Scientist: The target is a Roadblock/LAMTOR2 domain-containing protein from Nitrospirota. Its site consists mainly of a helix, a strand and the loop between them.

The target sequence is: MPFSDILKEVVHGTEGALGALIVGLDGIPVEEYSVNKETDLQSMTVEFSSLLKEIEKGSQAAQLGTTREVTVIAEKAMIMLRRLNEEYFFVLIINPDGNFGKGRFLLRMSVPKLLKEF

The starting minibinder, 69 residues long, is: DPKLPVIIEFENPDDVEGSIKLAERVFKFLRRRGYNAKITVIVFDSNGDVVITVEVFGELDNYVVRVRQ

Colleague: The complexes are models, so both structures and binding outcomes are computed rather than measured.

Scientist: Is the binder substitution Ile7Glu a gain or a loss for binding?

Colleague: A predicted loss. Ile7, on the binder's first strand, only grazes target Thr71 and Ile73, yet with glutamate there is no reliable placement of the binder. A charged residue less suited to a strand may unsettle this segment.

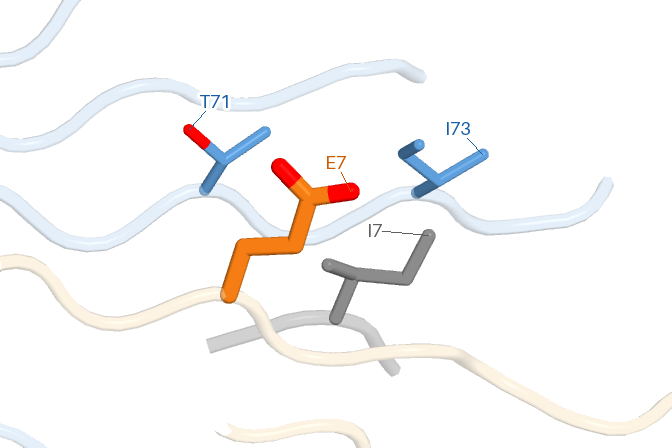
Ile7Glu is shown near target Thr71 and Ile73, with the old side chain gray, the new one orange and target residues blue. The close-ups each come from a single predicted structure, whose polar contacts are dashed; the text follows the consensus of the predictions, so the two can differ.

Scientist: Predict the consequence of Pro13Val for target engagement.

Colleague: Much stronger predicted engagement, and this mutant becomes the running best. Proline in this binder loop hardly reaches target Leu64, whereas valine rests against it. The binder's first strand also gains contacts: Leu4 with target Val72, Ile8 with target Thr67, and a backbone hydrogen bond from Glu9 to target Arg68. Valine plausibly supplies a hydrophobic partner while letting the strand settle.

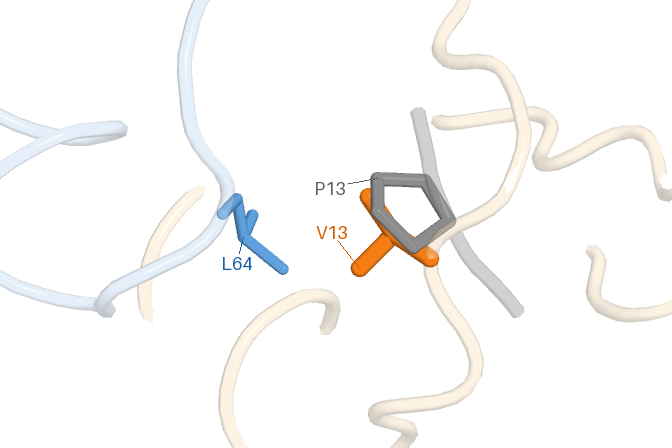
Pro13Val is shown with target Leu64.

Scientist: Is Leu4Gln likely to hurt the interaction?

Colleague: Yes, it is expected to hurt badly. Leu4, early in the first strand, lies against target Val72 and Ala74, and glutamine keeps only Ala74. Binder Glu9 gains a salt bridge to target Arg108 but loses its bonds to Arg68, and binder Ile8 leaves target Thr67. A polar amide seems a poor match for this nonpolar patch.

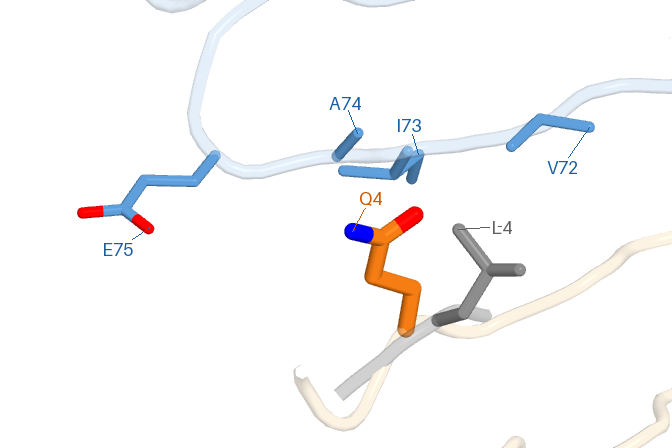
Leu4Gln is shown with target Val72, Ile73, Ala74 and Glu75.

Scientist: If the running best acquires Phe29Lys, which way does binding move?

Colleague: Sharply downward, in the prediction. Phe29, on the binder's first helix, covers target Ser50, Leu51 and Glu54. Lysine forms a salt bridge with Glu54 but gives up the other two, and the binder's strand loses contacts with target Thr67 and Arg68. The new charge pair apparently cannot compensate.

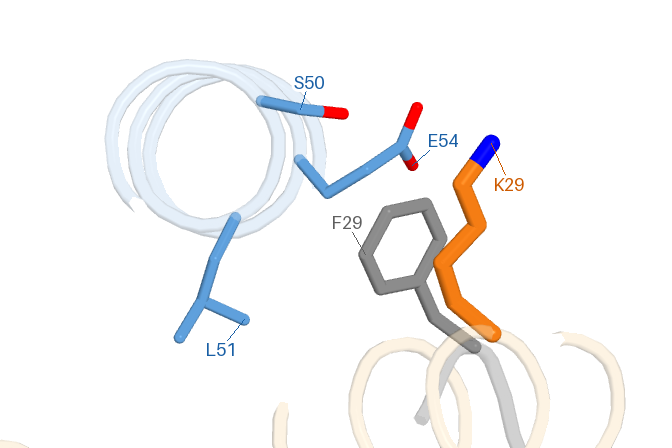
Phe29Lys is shown with target Ser50, Leu51 and Glu54.

Scientist: Could Ile8Arg give the binder a tighter hold?

Colleague: No, a far looser hold is predicted. Ile8 reaches from the first strand to target Ile55 and Thr67, while the arginine mutant has no dependable bound arrangement. There is probably no good place for a long, charged side chain against that largely hydrophobic surface.

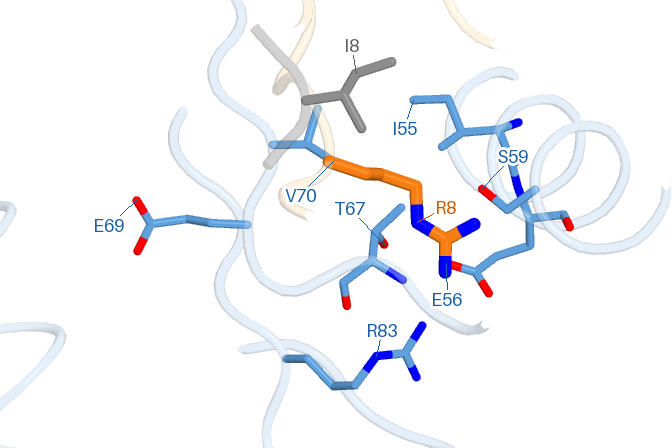
Ile8Arg is overlaid on the earlier design's pose, with target residues including Ile55, Ser59, Thr67 and Val70.

Scientist: Is Arg25Ser a gain or a loss, in your view?

Colleague: A large computed loss. Arg25, on the binder's helix, makes a salt bridge with target Glu54 and lies along Lys57 and Gly58. Serine retains only a hydrogen bond to Glu54, and binder Ile8 and Asp15 lose contact with target Thr67 and Leu64, respectively. Both arginine's reach and its charge likely contribute.

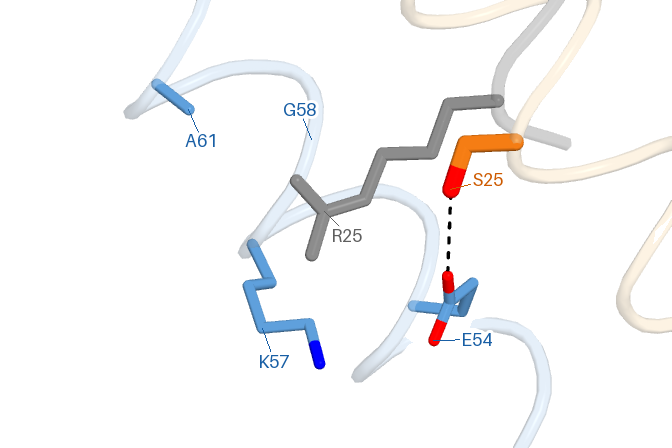
Arg25Ser is shown with target Glu54, Lys57, Gly58 and Ala61.

Scientist: What do you predict Phe10Lys does to engagement?

Colleague: Modelled engagement is much weaker. Phe10, on the first strand, nestles among target Ser59, Leu64, Thr66 and Thr67. With lysine, the binder's position becomes uncertain. I infer that a flexible, charged chain cannot fill this space as a broad ring does.

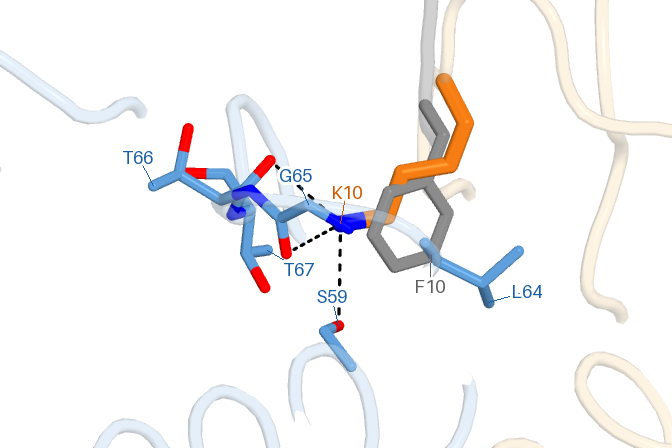
Phe10Lys is shown with target Ser59 and Leu64 through Thr67.

Scientist: Would Lys3Arg hurt the interaction?

Colleague: No, it is expected to stay about the same, and the substitution is not kept. Lys3, in the binder's opening loop, brushes target Ile73, and arginine finds no lasting partner. Binder Glu9 gains a salt bridge to target Arg108, without evident benefit.

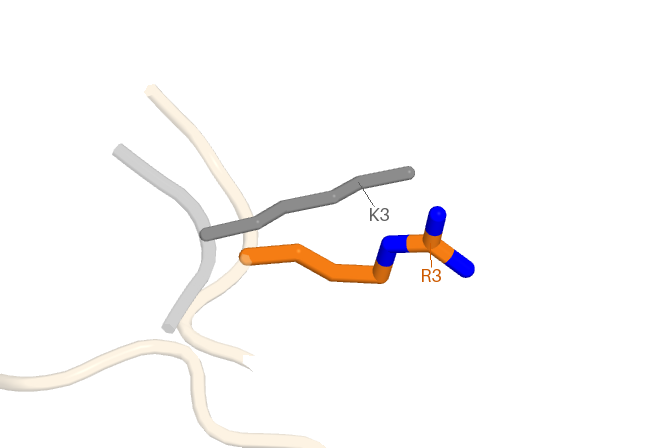
Lys3Arg is shown with no target residue close enough to be drawn.

Scientist: Suppose the running best takes on Lys21Arg. Where does binding go?

Colleague: Upward, by the prediction, so Arg21 joins Val13 in the running best. Both side chains only skim target Ala62 from the binder's helix. Elsewhere, binder Glu9 gains the salt bridge to target Arg108, and binder Leu22 leaves target Ile55. That bridge also appears with Lys3Arg, so the contacts do not really explain the gain.

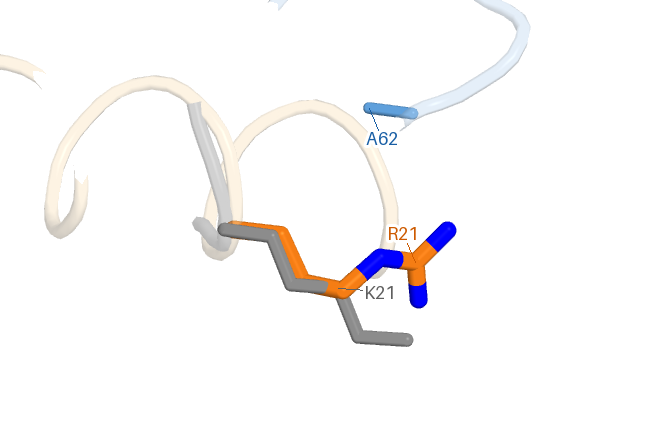
Lys21Arg is shown with target Ala62.

Scientist: Could Phe29Met tighten the hold on the target?

Colleague: No, the computed hold is far looser. Methionine still touches target Leu51 and Glu54 but loses Ser50. It may cover the target helix less well than the flat ring, although that is a small contact change for so large a drop.

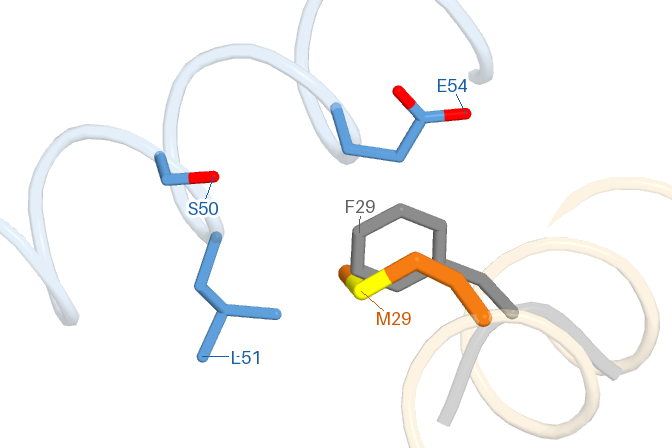
Phe29Met is shown with target Ser50, Leu51 and Glu54.

Scientist: Does Arg33Lys count as a gain or a loss?

Colleague: Seemingly neither; the prediction is a wash, and Arg33 stays. Either residue on the binder's helix hydrogen-bonds to target Ser50. Lysine adds a salt bridge to target Glu47, but such pairs often yield little when water competes for them.

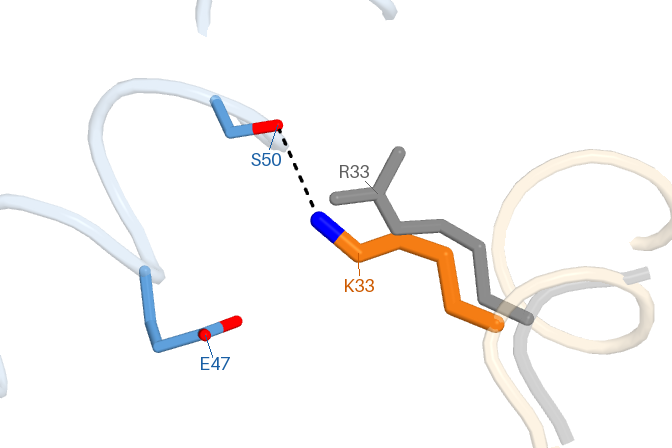
Arg33Lys is shown with target Glu47 and Ser50.

Scientist: Predict how Leu4Trp affects engagement.

Colleague: Much weaker engagement is expected. Tryptophan loses leucine's contact with target Val72 and scarcely meets Ala74. Further along the strand, binder Ile8 and Glu9 lose packing against target Thr67 and Glu69, though binder Arg33 gains a salt bridge to target Glu47. Taken with the glutamine mutant, this suggests that position 4 needs a suitable size as well as hydrophobicity.

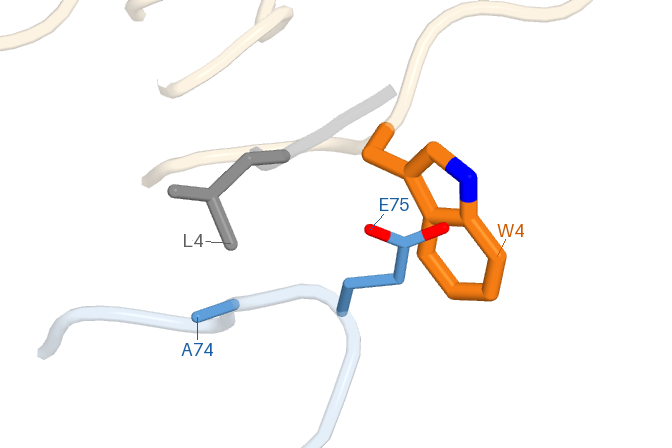
Leu4Trp is shown near target Ala74 and Glu75, with the old binder overlaid on the new pose.

Scientist: Is Glu9Ala likely to harm the interaction?

Colleague: Yes, severe harm is predicted. Glu9, on the first strand, makes backbone hydrogen bonds with target Arg68 and Glu69 and salt bridges with Arg68 and Arg108. It also lies against Glu69 despite their like charges. Alanine keeps only the backbone bond to Glu69, and binder Ile8 loses target Thr67. A new hydrogen bond from binder Arg21 to the backbone of target Ala62 apparently cannot offset this.

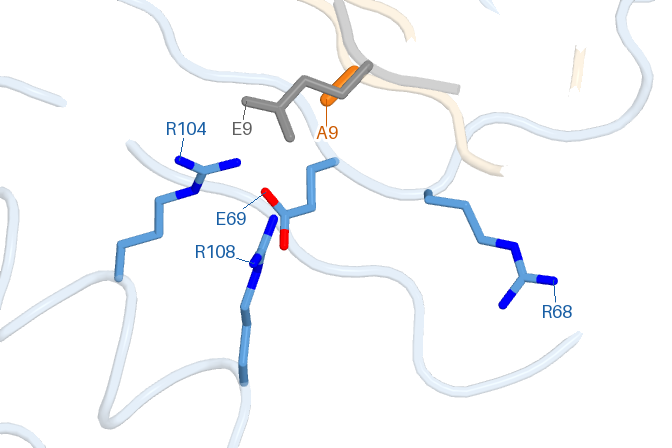
Glu9Ala is shown with target Arg68, Glu69, Arg104 and Arg108.

Scientist: With Gly18Ala in the running best, which direction would binding move?

Colleague: Steeply downward, as modelled. Gly18, on the binder's helix, has only glancing contact with target Ala62 and Leu64. Alanine presses against both, and binder Glu11 gains contact with target Arg68, but binder Asp15 loses target Leu64. Even a methyl group may act as a wedge where the proteins approach so closely.

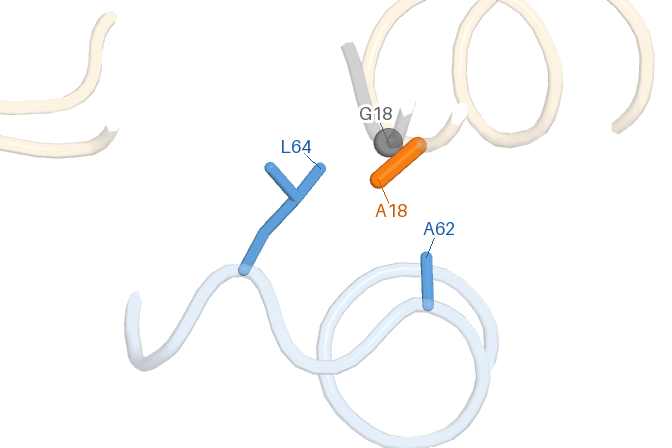
Gly18Ala is shown with target Ala62 and Leu64.

Scientist: Might Glu9Val give a tighter hold?

Colleague: No, the predicted hold is looser, though the drop is smaller than with alanine. Valine preserves both backbone hydrogen bonds and the packing against target Glu69, but loses the salt bridges to target Arg68 and Arg108. Its branched shape probably supports strand pairing, while glutamate's charge adds something further.

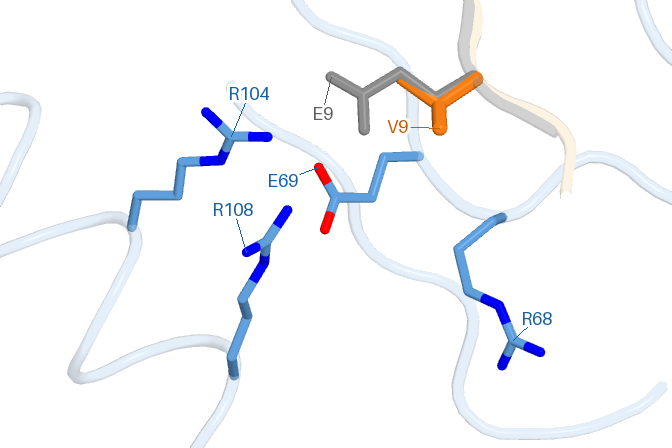
Glu9Val is shown with target Arg68, Glu69, Arg104 and Arg108.

Scientist: Would you call Pro5Glu a gain or a loss?

Colleague: A predicted gain, and it joins Val13 and Arg21 in the running best. At this first-strand position, both residues touch target Ile73 and share a backbone hydrogen bond with it. The changes are nearby: binder Lys3 gains a salt bridge to target Glu75, binder Val6 meets target Leu51, and binder Leu4 and Val6 leave target Val72. Removing proline's constraint may let the strand reseat.

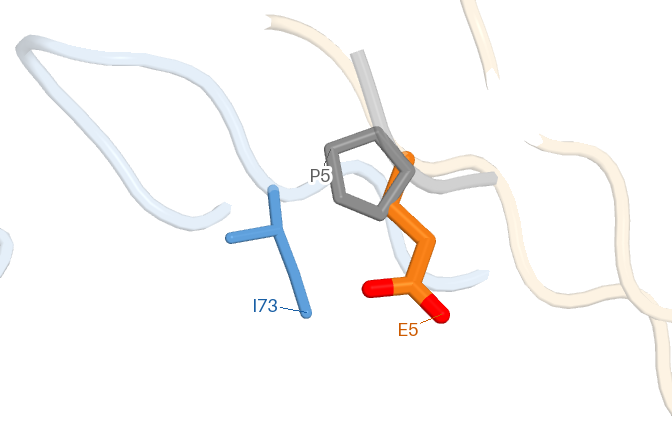
Pro5Glu is shown with target Ile73.

Scientist: What consequence do you predict for Glu5Met?

Colleague: Essentially no change in computed engagement, so Glu5 stays. Methionine keeps the same backbone bond and packing with target Ile73. That suggests the preceding gain owes more to losing proline than to adding a charge.

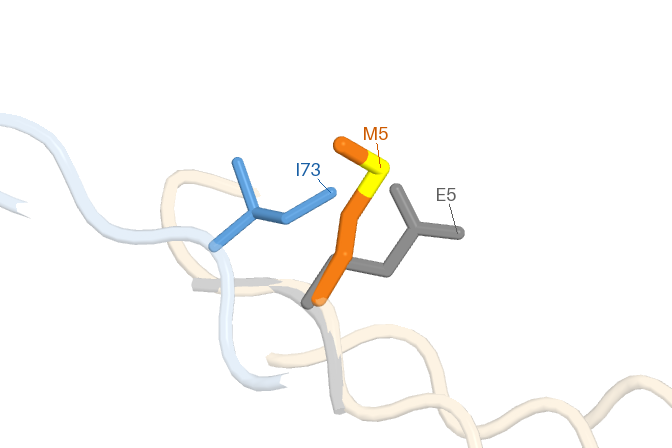
Glu5Met is shown with target Ile73.

Scientist: Is Phe29Asp likely to hurt the interaction?

Colleague: No, it is predicted to stay about level, and Phe29 is retained. Aspartate loses target Ser50 and Leu51 and sits beside the like-charged Glu54. Meanwhile, binder Arg21 and Arg33 gain hydrogen bonds to the target's Ala62 backbone and Ser50, respectively. These may compensate, and the running best now differs at position 5, but the contacts do not clearly explain why aspartate is tolerated when lysine and methionine are not.

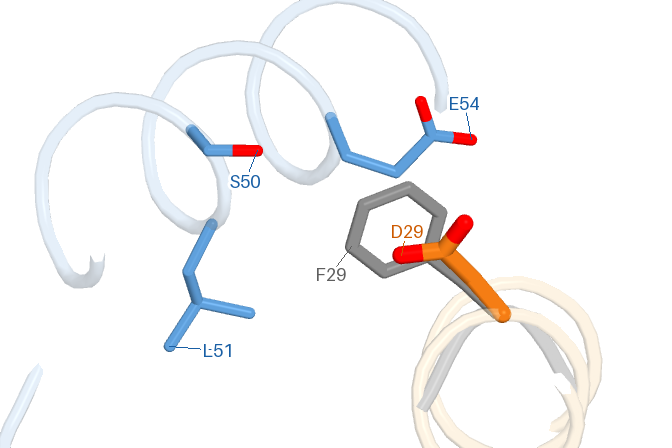
Phe29Asp is shown with target Ser50, Leu51 and Glu54.

Scientist: Could Phe10Tyr make the hold tighter?

Colleague: No, the modelled hold stays similar, and Phe10 remains. Tyrosine preserves the ring's contacts and adds hydrogen bonds to target Ser59 and Thr67. Those bonds may merely repay the cost of taking its hydroxyl out of water.

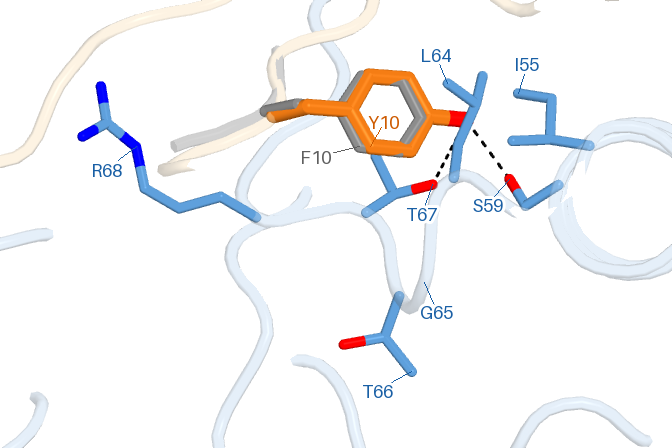
Phe10Tyr is shown with target residues including Ser59, Leu64, Thr66 and Thr67.

Scientist: Which design is best overall?

Colleague: The one carrying Pro5Glu/Pro13Val/Lys21Arg. It is predicted to bind far better than the start, and its interface is modelled with confidence.

Its sequence is: DPKLEVIIEFENVDDVEGSIRLAERVFKFLRRRGYNAKITVIVFDSNGDVVITVEVFGELDNYVVRVRQ

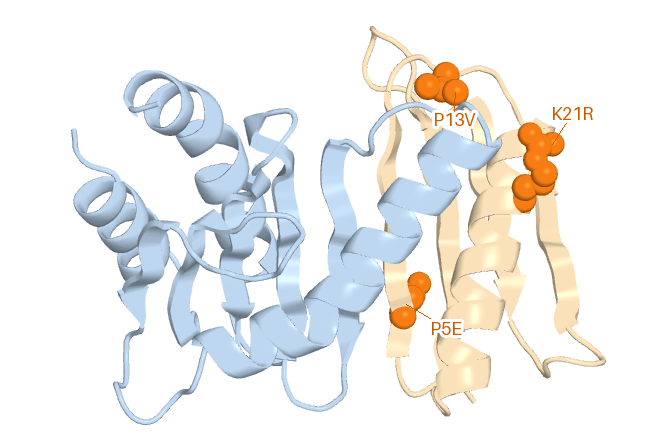
The whole final complex is shown with the target pale blue, the binder pale orange and the side chains that differ from the start as orange spheres.

Scientist: What does this target want from a binder?

Colleague: The predictions favor a binder strand paired with the target's strand, through backbone bonds from binder positions 5, 7 and 9 to target Ile73, Thr71, Glu69 and Arg68. That binder strand does best with medium-sized hydrophobic residues at 4, 7 and 8, an aromatic ring at 10, and glutamate at 9 within reach of the target's arginines. Glutamate or methionine is preferred to proline at 5, as is valine at 13, beside target Leu64.

On the binder's helix, they favor glycine at 18, arginine at 25 opposite target Glu54, and arginine at 21, for unclear reasons. Binder Leu22, Val26 and Leu30 meet target Leu64, Ile55 and Leu51, though no mutant tests them. Phenylalanine suits 29, with aspartate a puzzling equal.

The predictions argue against putting charges at 7, 8 or 10, a polar or oversized residue at 4, added bulk at 18, lysine or methionine at 29, or short uncharged residues at 9 and 25. An extra hydrogen bond or salt bridge alone does not reliably improve predicted binding.